# Mutating a minibinder against the response regulator PrrA

The target was the DNA-binding response regulator PrrA (RegA) from Labilithrix, possibly just one domain of it: MLVLDDDEDNVLILEAALQTSGYEVRHARSCAEAQAILTGRTADALVTDLRLGDGTAFDLVAALGKKRPRVAVLVTGFGSPEDKRASAEAGFQAHLVKPVTLELLDRTLRRALEAASVPPSPSSQAPGRA

The starting design was a 69-residue minibinder: MSYSEYRREAVKIIRAYKNGDISKEEFKEKLDDLIDDFESDDDEPDDGDESYDALYITSYLRNIIKKLS

Modelled complex:
Amino acid sequence: MLVLDDDEDNVLILEAALQTSGYEVRHARSCAEAQAILTGRTADALVTDLRLGDGTAFDLVAALGKKRPRVAVLVTGFGSPEDKRASAEAGFQAHLVKPVTLELLDRTLRRALEAASVPPSPSSQAPGRA
Amino acid sequence: MSYSEYRREAVKIIRAYKNGDISKEEFKEKLDDLIDDFESDDDEPDDGDESYDALYITSYLRNIIKKLS
């Protein structure tokens, strides 16, 4: 999976916590960095902040198109009904409002990844083993 | 200790472990000591945003320790 936060210390702590929970994790600090990483090697999941210095998470997933991860989880400071509708329309599987504990994030990721692991067609990428 | 210092110290410990500079047991001990130092600090954070961040980060560090046990 890819974790995305423009704060270096936050993103490294989040990466370490998810790695010790058994995920294969890479990190990015900007939309441009995330796009470069995912263009080179896709990921099964994206965990991202909404605002990323050089754009928004919505801008990123729109730019990725077919290269976007099958699971996308948004972590943001606000959770109005309008914000949640926008994230759902952008294809985010979950909208988590800060503060987010690791336990909530892990549970959210497990549920979303299970839902996305409906048996893939033979011609498409499979979760976790492409 | 400030939240900026707390986060920075946590990252230093994480990097040392990933680089192989400290053992798994040292990693857990250093994280546990860092948490204890932060929680036992009599200096309150300057504002509520720092308290909010502390609860977030401490939860993540404790989970790392638990998973490596």

The binder's first and third helices lay against a target helix running from Glu8 to Thr20, and against the neighboring stretch from Lys98 to Leu102. All structures and outcomes here were computed, so they are predictions rather than measurements.

## Arg15 to Ser, Lys18 to Gln

Binder Arg15 formed a salt bridge with target Glu8, while Lys18 paired with target Glu15 and hydrogen-bonded to Gln19. Replacing both was predicted to diminish binding. Ser15 had no stable partner and Gln18 only grazed the target, so lost charge pairing was the likely cost.

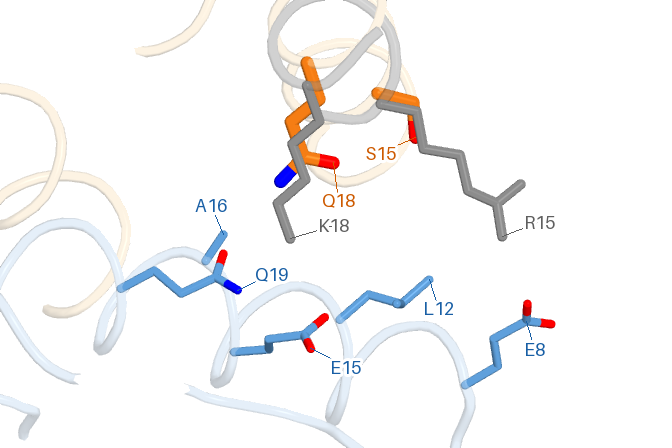
Lys18 to Gln and Arg15 to Ser near target Glu8, Glu15 and Gln19, with old side chains gray, new ones orange and target residues blue. The close-ups each come from a single predicted structure, whose polar contacts are dashed; the description keeps to bonds found in a majority of the models.

## Arg15 to Trp, Tyr60 to Leu

Binder Arg15 paired with target Glu8. Tyr60 rested against target Leu14, Ala17, Thr101 and Leu102 and hydrogen-bonded to the Val100 backbone. The predicted effect was about neutral, and the start remained the current lead. Trp15 lay on target Leu12 and Leu60 reached Ile13, so nonpolar packing may have offset the lost polar bonds.

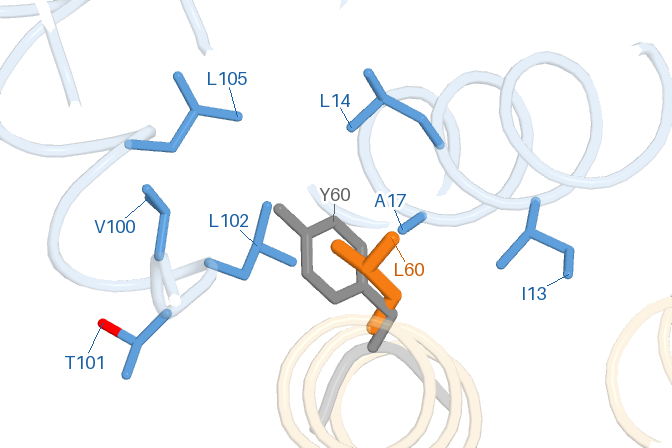
Tyr60 to Leu among target Ile13, Leu14, Ala17 and Leu102.

## Ile14 to Leu, Tyr56 to Phe, Leu68 to Glu

Binder Ile14 touched target Ile13 and Ala16, Tyr56 touched Val100, and Leu68 touched Thr20. This design was less likely to bind, by the model. Phe56 added target Thr101, but Leu14 lost Ala16, Glu68 found no lasting contact, and binder Tyr60 lost its backbone hydrogen bond. Any of these losses could have mattered.

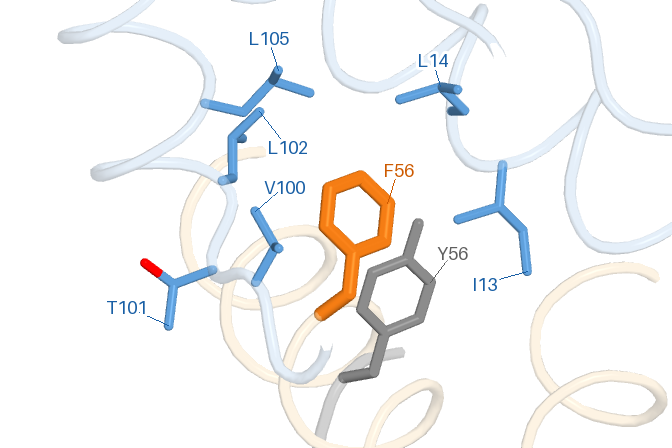
Tyr56 to Phe beside target Val100 and Thr101.

## Tyr60 to Arg, Lys67 to Gly

Binder Tyr60 sat between the target helix and loop, and Lys67 leaned on target Thr20. The pair of mutations was computed to be unfavorable. Arg60 kept the bond to target Val100 but put a charge among nonpolar groups, while Gly67 hardly reached Thr20 and may have weakened its own helix.

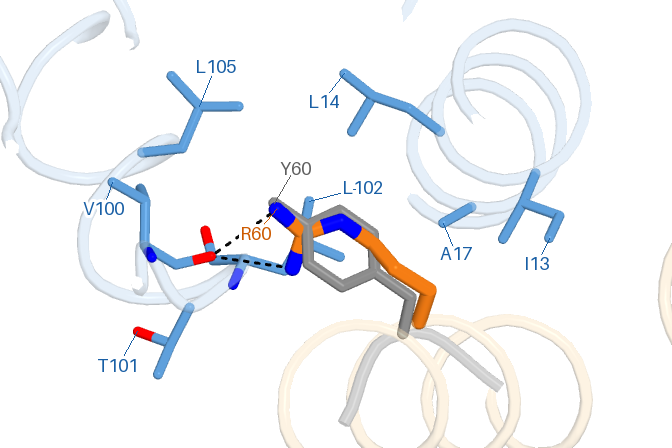
Tyr60 to Arg near target Leu14, Val100 and Leu102.

## Tyr60 to Phe, Ile64 to Leu

Binder Tyr60 hydrogen-bonded to the target's Val100 backbone, and Ile64 covered target Ala16, Ala17 and Thr20. The predicted effect was negative. Phe60 lacked the hydroxyl for that bond, and Leu64 lost Ala17. Since the Leu60 design had given up the same bond with little change, position 64 seemed the likelier cause.

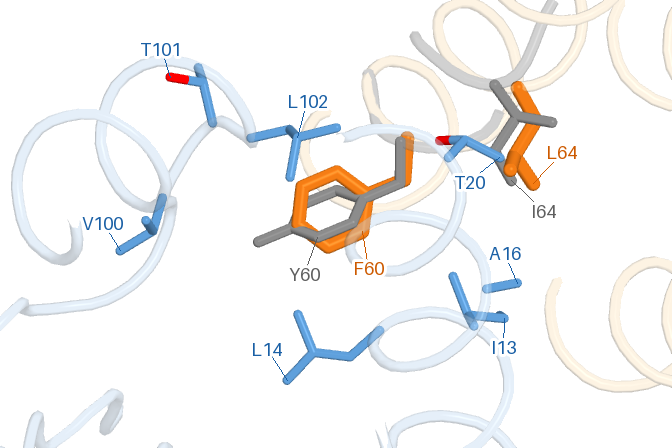
Tyr60 to Phe and Ile64 to Leu near target Ala16, Thr20 and Val100.

## Ser4 to Ala, Arg7 to Thr, Leu61 to Ile

Binder Ser4 and Leu61 only brushed target Asp9 and Ile13, respectively. Arg7 lay across both, with a salt bridge to target Asp7 and a hydrogen bond to Asn10. Predicted binding was essentially unchanged, and the mutations were not kept. Thr7 retained only the packing, but binder Tyr3 bonded to target Asn10 and binder Asp53 paired with target Lys98, perhaps compensating.

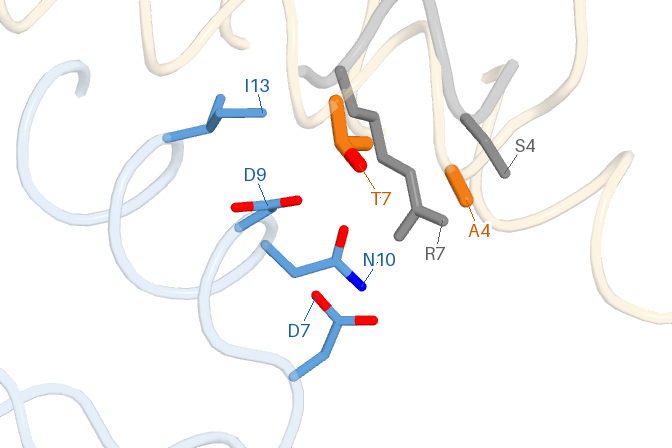
Arg7 to Thr and Ser4 to Ala near target Asp7, Asp9 and Asn10.

## Val11 to Thr, Ser59 to Asn

Binder Val11 sat against target Asp9, Leu12 and Ile13, while Ser59 scarcely reached Thr101 and Leu102. These mutations were predicted to boost binding, and the design became the current lead. Thr11 hydrogen-bonded to target Asp9 while keeping Leu12. Asn59 rested on target Thr101 and bonded to Glu103 and the Leu102 backbone, and binder Asn63 also bonded to Glu103. Both substitutions plausibly helped by satisfying polar groups beside the nonpolar patch.

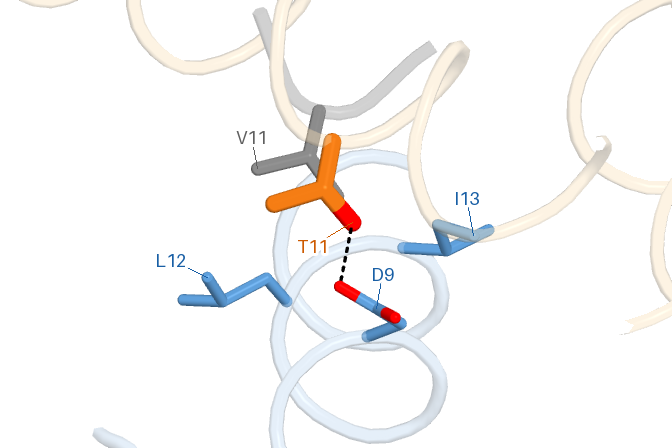
Val11 to Thr beside target Asp9, Leu12 and Ile13.

## Ile14 to Leu, Asn59 to Ala, Ile64 to Val

Binder Ile14 and Ile64 gripped the target helix around Ala16, and Asn59 bonded to target Leu102 and Glu103. The model made this design far less likely to bind. It could not place the binder reliably, leaving no contacts to interpret, though alanine could not have made the asparagine's side-chain bonds.

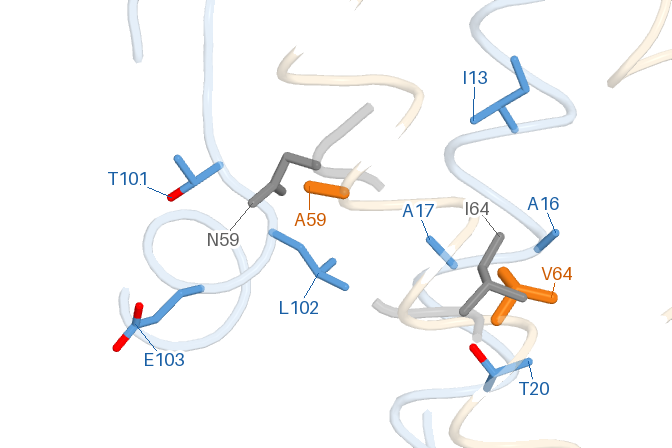
Ile64 to Val and Asn59 to Ala near target Ala17, Thr20 and Glu103.

## Arg7 to Lys, Ile57 to Leu, Tyr60 to Gln

Binder Arg7 engaged target Asp7, Asp9, Asn10 and Ile13. Ile57 also touched Ile13, and Tyr60 spanned the target helix and loop. The predicted effect was strongly negative. Lys7 kept the salt bridge but lost Asn10 and Ile13, Leu57 stayed on Ile13, and Gln60 touched only Ile13. The bonds to target Glu103 also vanished, suggesting that the interface had loosened broadly.

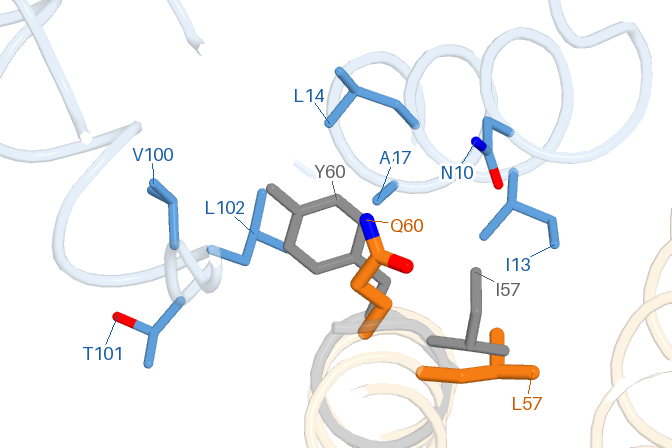
Tyr60 to Gln and Ile57 to Leu near target Ile13, Leu14 and Val100.

## Tyr56 to Trp, Ile57 to Leu

In the current lead, binder Tyr56 only skimmed target Leu14 and Val100, and Ile57 touched Ile13. The changes were computed to be unfavorable. Trp56 lay on target Pro99 and Val100, and Leu57 kept Ile13, so the contacts did not explain the decline.

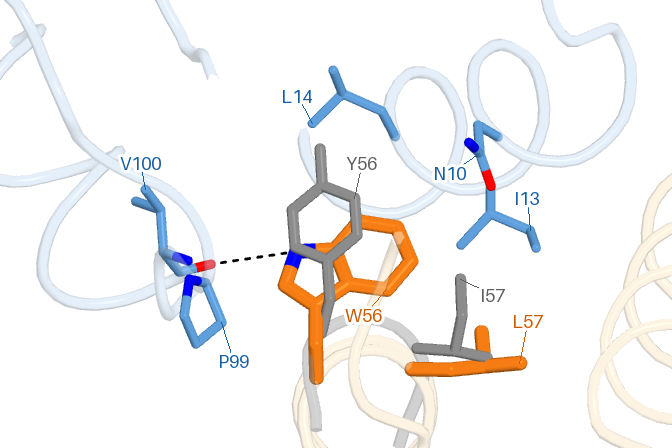
Tyr56 to Trp and Ile57 to Leu near target Ile13, Pro99 and Val100.

## Thr11 to Val, Lys18 to Ile, Ile64 to Val

Binder Thr11 bonded to target Asp9, Lys18 to Glu15 and Gln19, and Ile64 covered Ala16, Ala17 and Thr20. Together these mutations were predicted to diminish binding sharply. Val11 packed without a hydrogen bond, Ile18 had no stable contact, and the shorter Val64 lost target Ala16. The losses probably added up.

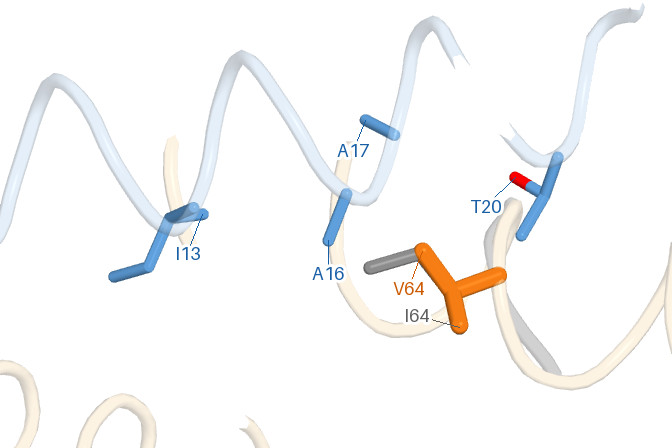
Ile64 to Val facing target Ala16, Ala17 and Thr20.

## Tyr52 to Asp, Tyr56 to Met, Tyr60 to Gln

Binder Tyr52 touched target Pro99, Tyr56 skimmed Leu14 and Val100, and Tyr60 spanned the target helix and loop. This design was more likely to bind, by the model, and became the current lead. Asp52 kept target Pro99, Met56 lay along Lys98, Pro99 and Val100, and Gln60 rested on Leu14 and Ala17. Flexible methionine may have followed the loop better than a ring. Gln60 had also appeared in a much poorer design, so its value may have depended on its neighbors.

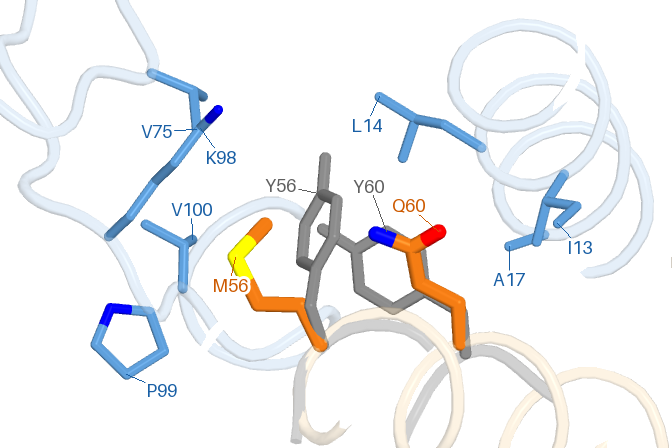
Tyr60 to Gln and Tyr56 to Met near target Leu14, Ala17 and Lys98 to Val100.

## Ile14 to Leu, Gln60 to Glu

Binder Ile14 touched target Ile13 and Ala16, and Gln60 touched Leu14 and Ala17. The predicted effect was negative. Both replacements kept those partners, but the salt bridge from binder Lys18 and the bond from Asn59 to target Glu103 disappeared. Placing a carboxylate against nonpolar residues may also have been costly.

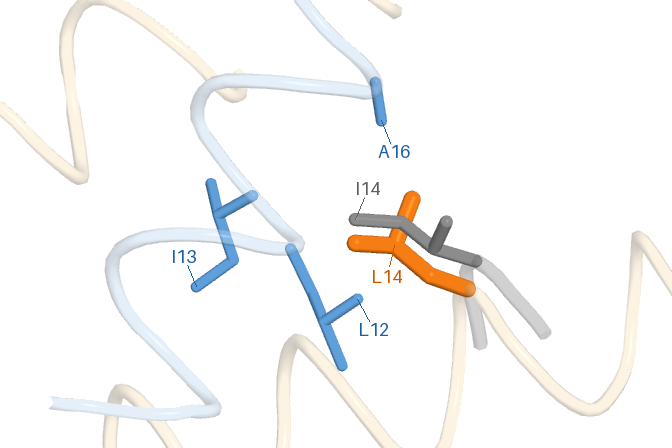
Ile14 to Leu beside target Leu12, Ile13 and Ala16.

## Thr11 to Val, Ile14 to Leu, Lys18 to Arg

Binder Thr11 bonded to target Asp9, Ile14 touched Ile13 and Ala16, and Lys18 bonded to Glu15 and Gln19. The model rated the result less likely to bind. Leu14 kept its partners and Arg18 kept the salt bridge, but the hydrogen bonds to target Asp9 and Gln19 were gone, a plausible cause.

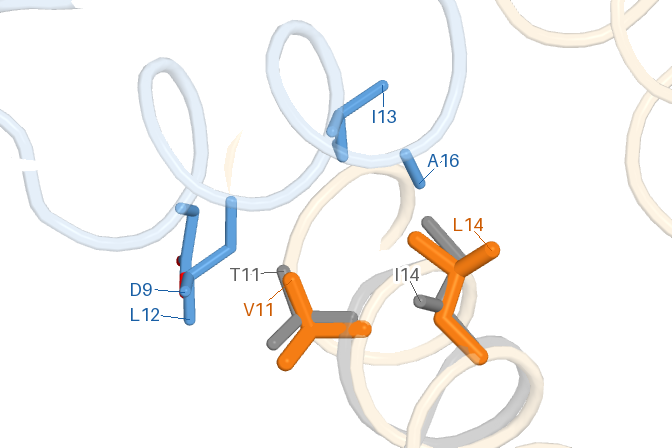
Thr11 to Val and Ile14 to Leu near target Asp9, Ile13 and Ala16.

## Ala10 to Gly, Asp53 to Thr, Asn63 to Ala

Binder Ala10 touched target Ile13, Asp53 grazed Lys98, and Asn63 lay on Leu102 and bonded to Glu103. The set was computed to be favorable and became the current lead. The new residues made only glancing contact, and the bonds to target Glu103 were lost. However, binder Asp52, Leu55 and Leu61 gained packing on target Lys98, Pro99 and Ile13, respectively, so trimming side chains may have let the helices settle closer.

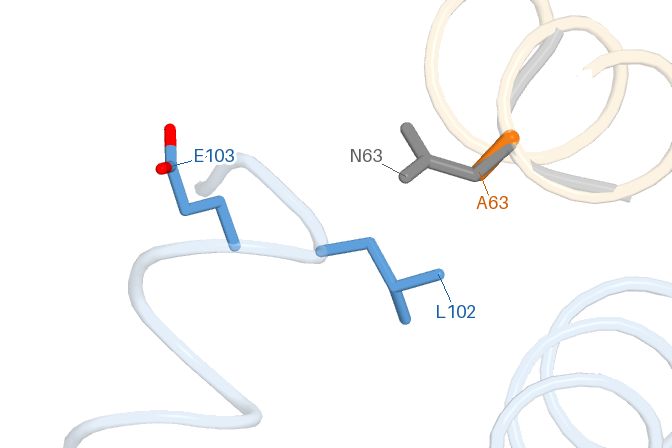
Asn63 to Ala beside target Leu102 and Glu103.

## Thr11 to Asp, Lys67 to Leu

Binder Thr11 bonded to target Asp9 and touched Leu12, while Lys67 leaned on Thr20. These mutations were predicted to diminish binding severely, and no reliable pose emerged. Repulsion between binder Asp11 and target Asp9 was a plausible cause, though Leu67 could have contributed.

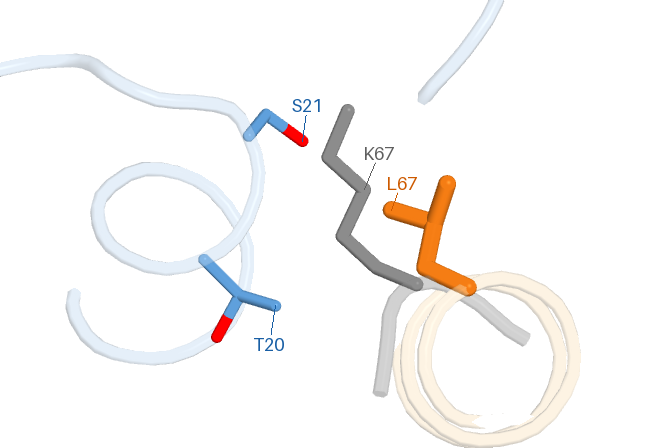
Lys67 to Leu near target Thr20 and Ser21, with the variant overlaid on the earlier design's pose.

## What the predictions favor on this target

The best design carried Gly10, Thr11, Asp52, Thr53, Met56, Asn59, Gln60 and Ala63. It had a confidently modelled interface and was far more likely to bind than the start, by the model: MSYSEYRREGTKIIRAYKNGDISKEEFKEKLDDLIDDFESDDDEPDDGDESDTALMITNQLRAIIKKLS

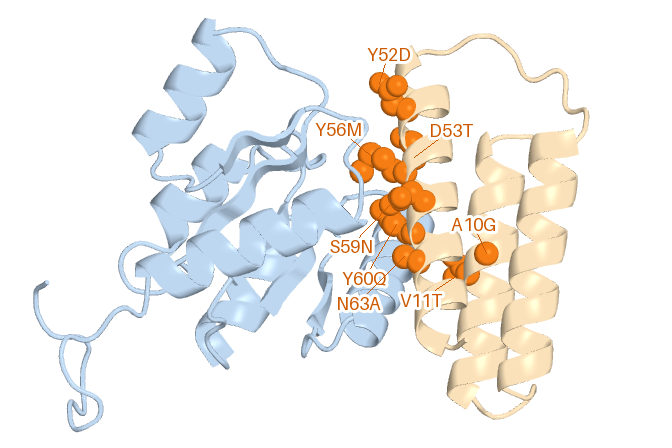
The final complex, with the target pale blue, the binder pale orange and side chains differing from the start as orange spheres.

Because mutations came in groups, each preference is an inference. Along the target helix, the predictions favored nonpolar packing on Ile13, Ala16 and Ala17, from isoleucines at binder positions 14, 57 and 64, supported by Leu61. Binder Lys67 and Leu68 covered target Thr20.

The helix's acidic residues were matched by positive charges and hydrogen-bond donors: binder Arg7 for target Asp7, Arg8 for Glu8 and Asp9, Thr11 for Asp9, and Lys18 for Glu15. Toward the target loop, the model favored flexible Met56 on Lys98 to Val100, flanked by binder Asp52 and Leu55, with Asn59 bonding to the Leu102 backbone. Binder position 60 needed to reach target Leu14 and Ala17 but did not require a ring, and positions 10 and 63 could be small.

The predictions argued against an acid at binder position 11, a charge at 60, replacing Lys18 or Lys67, and swapping the interface isoleucines for leucine or valine, however conservative that looked.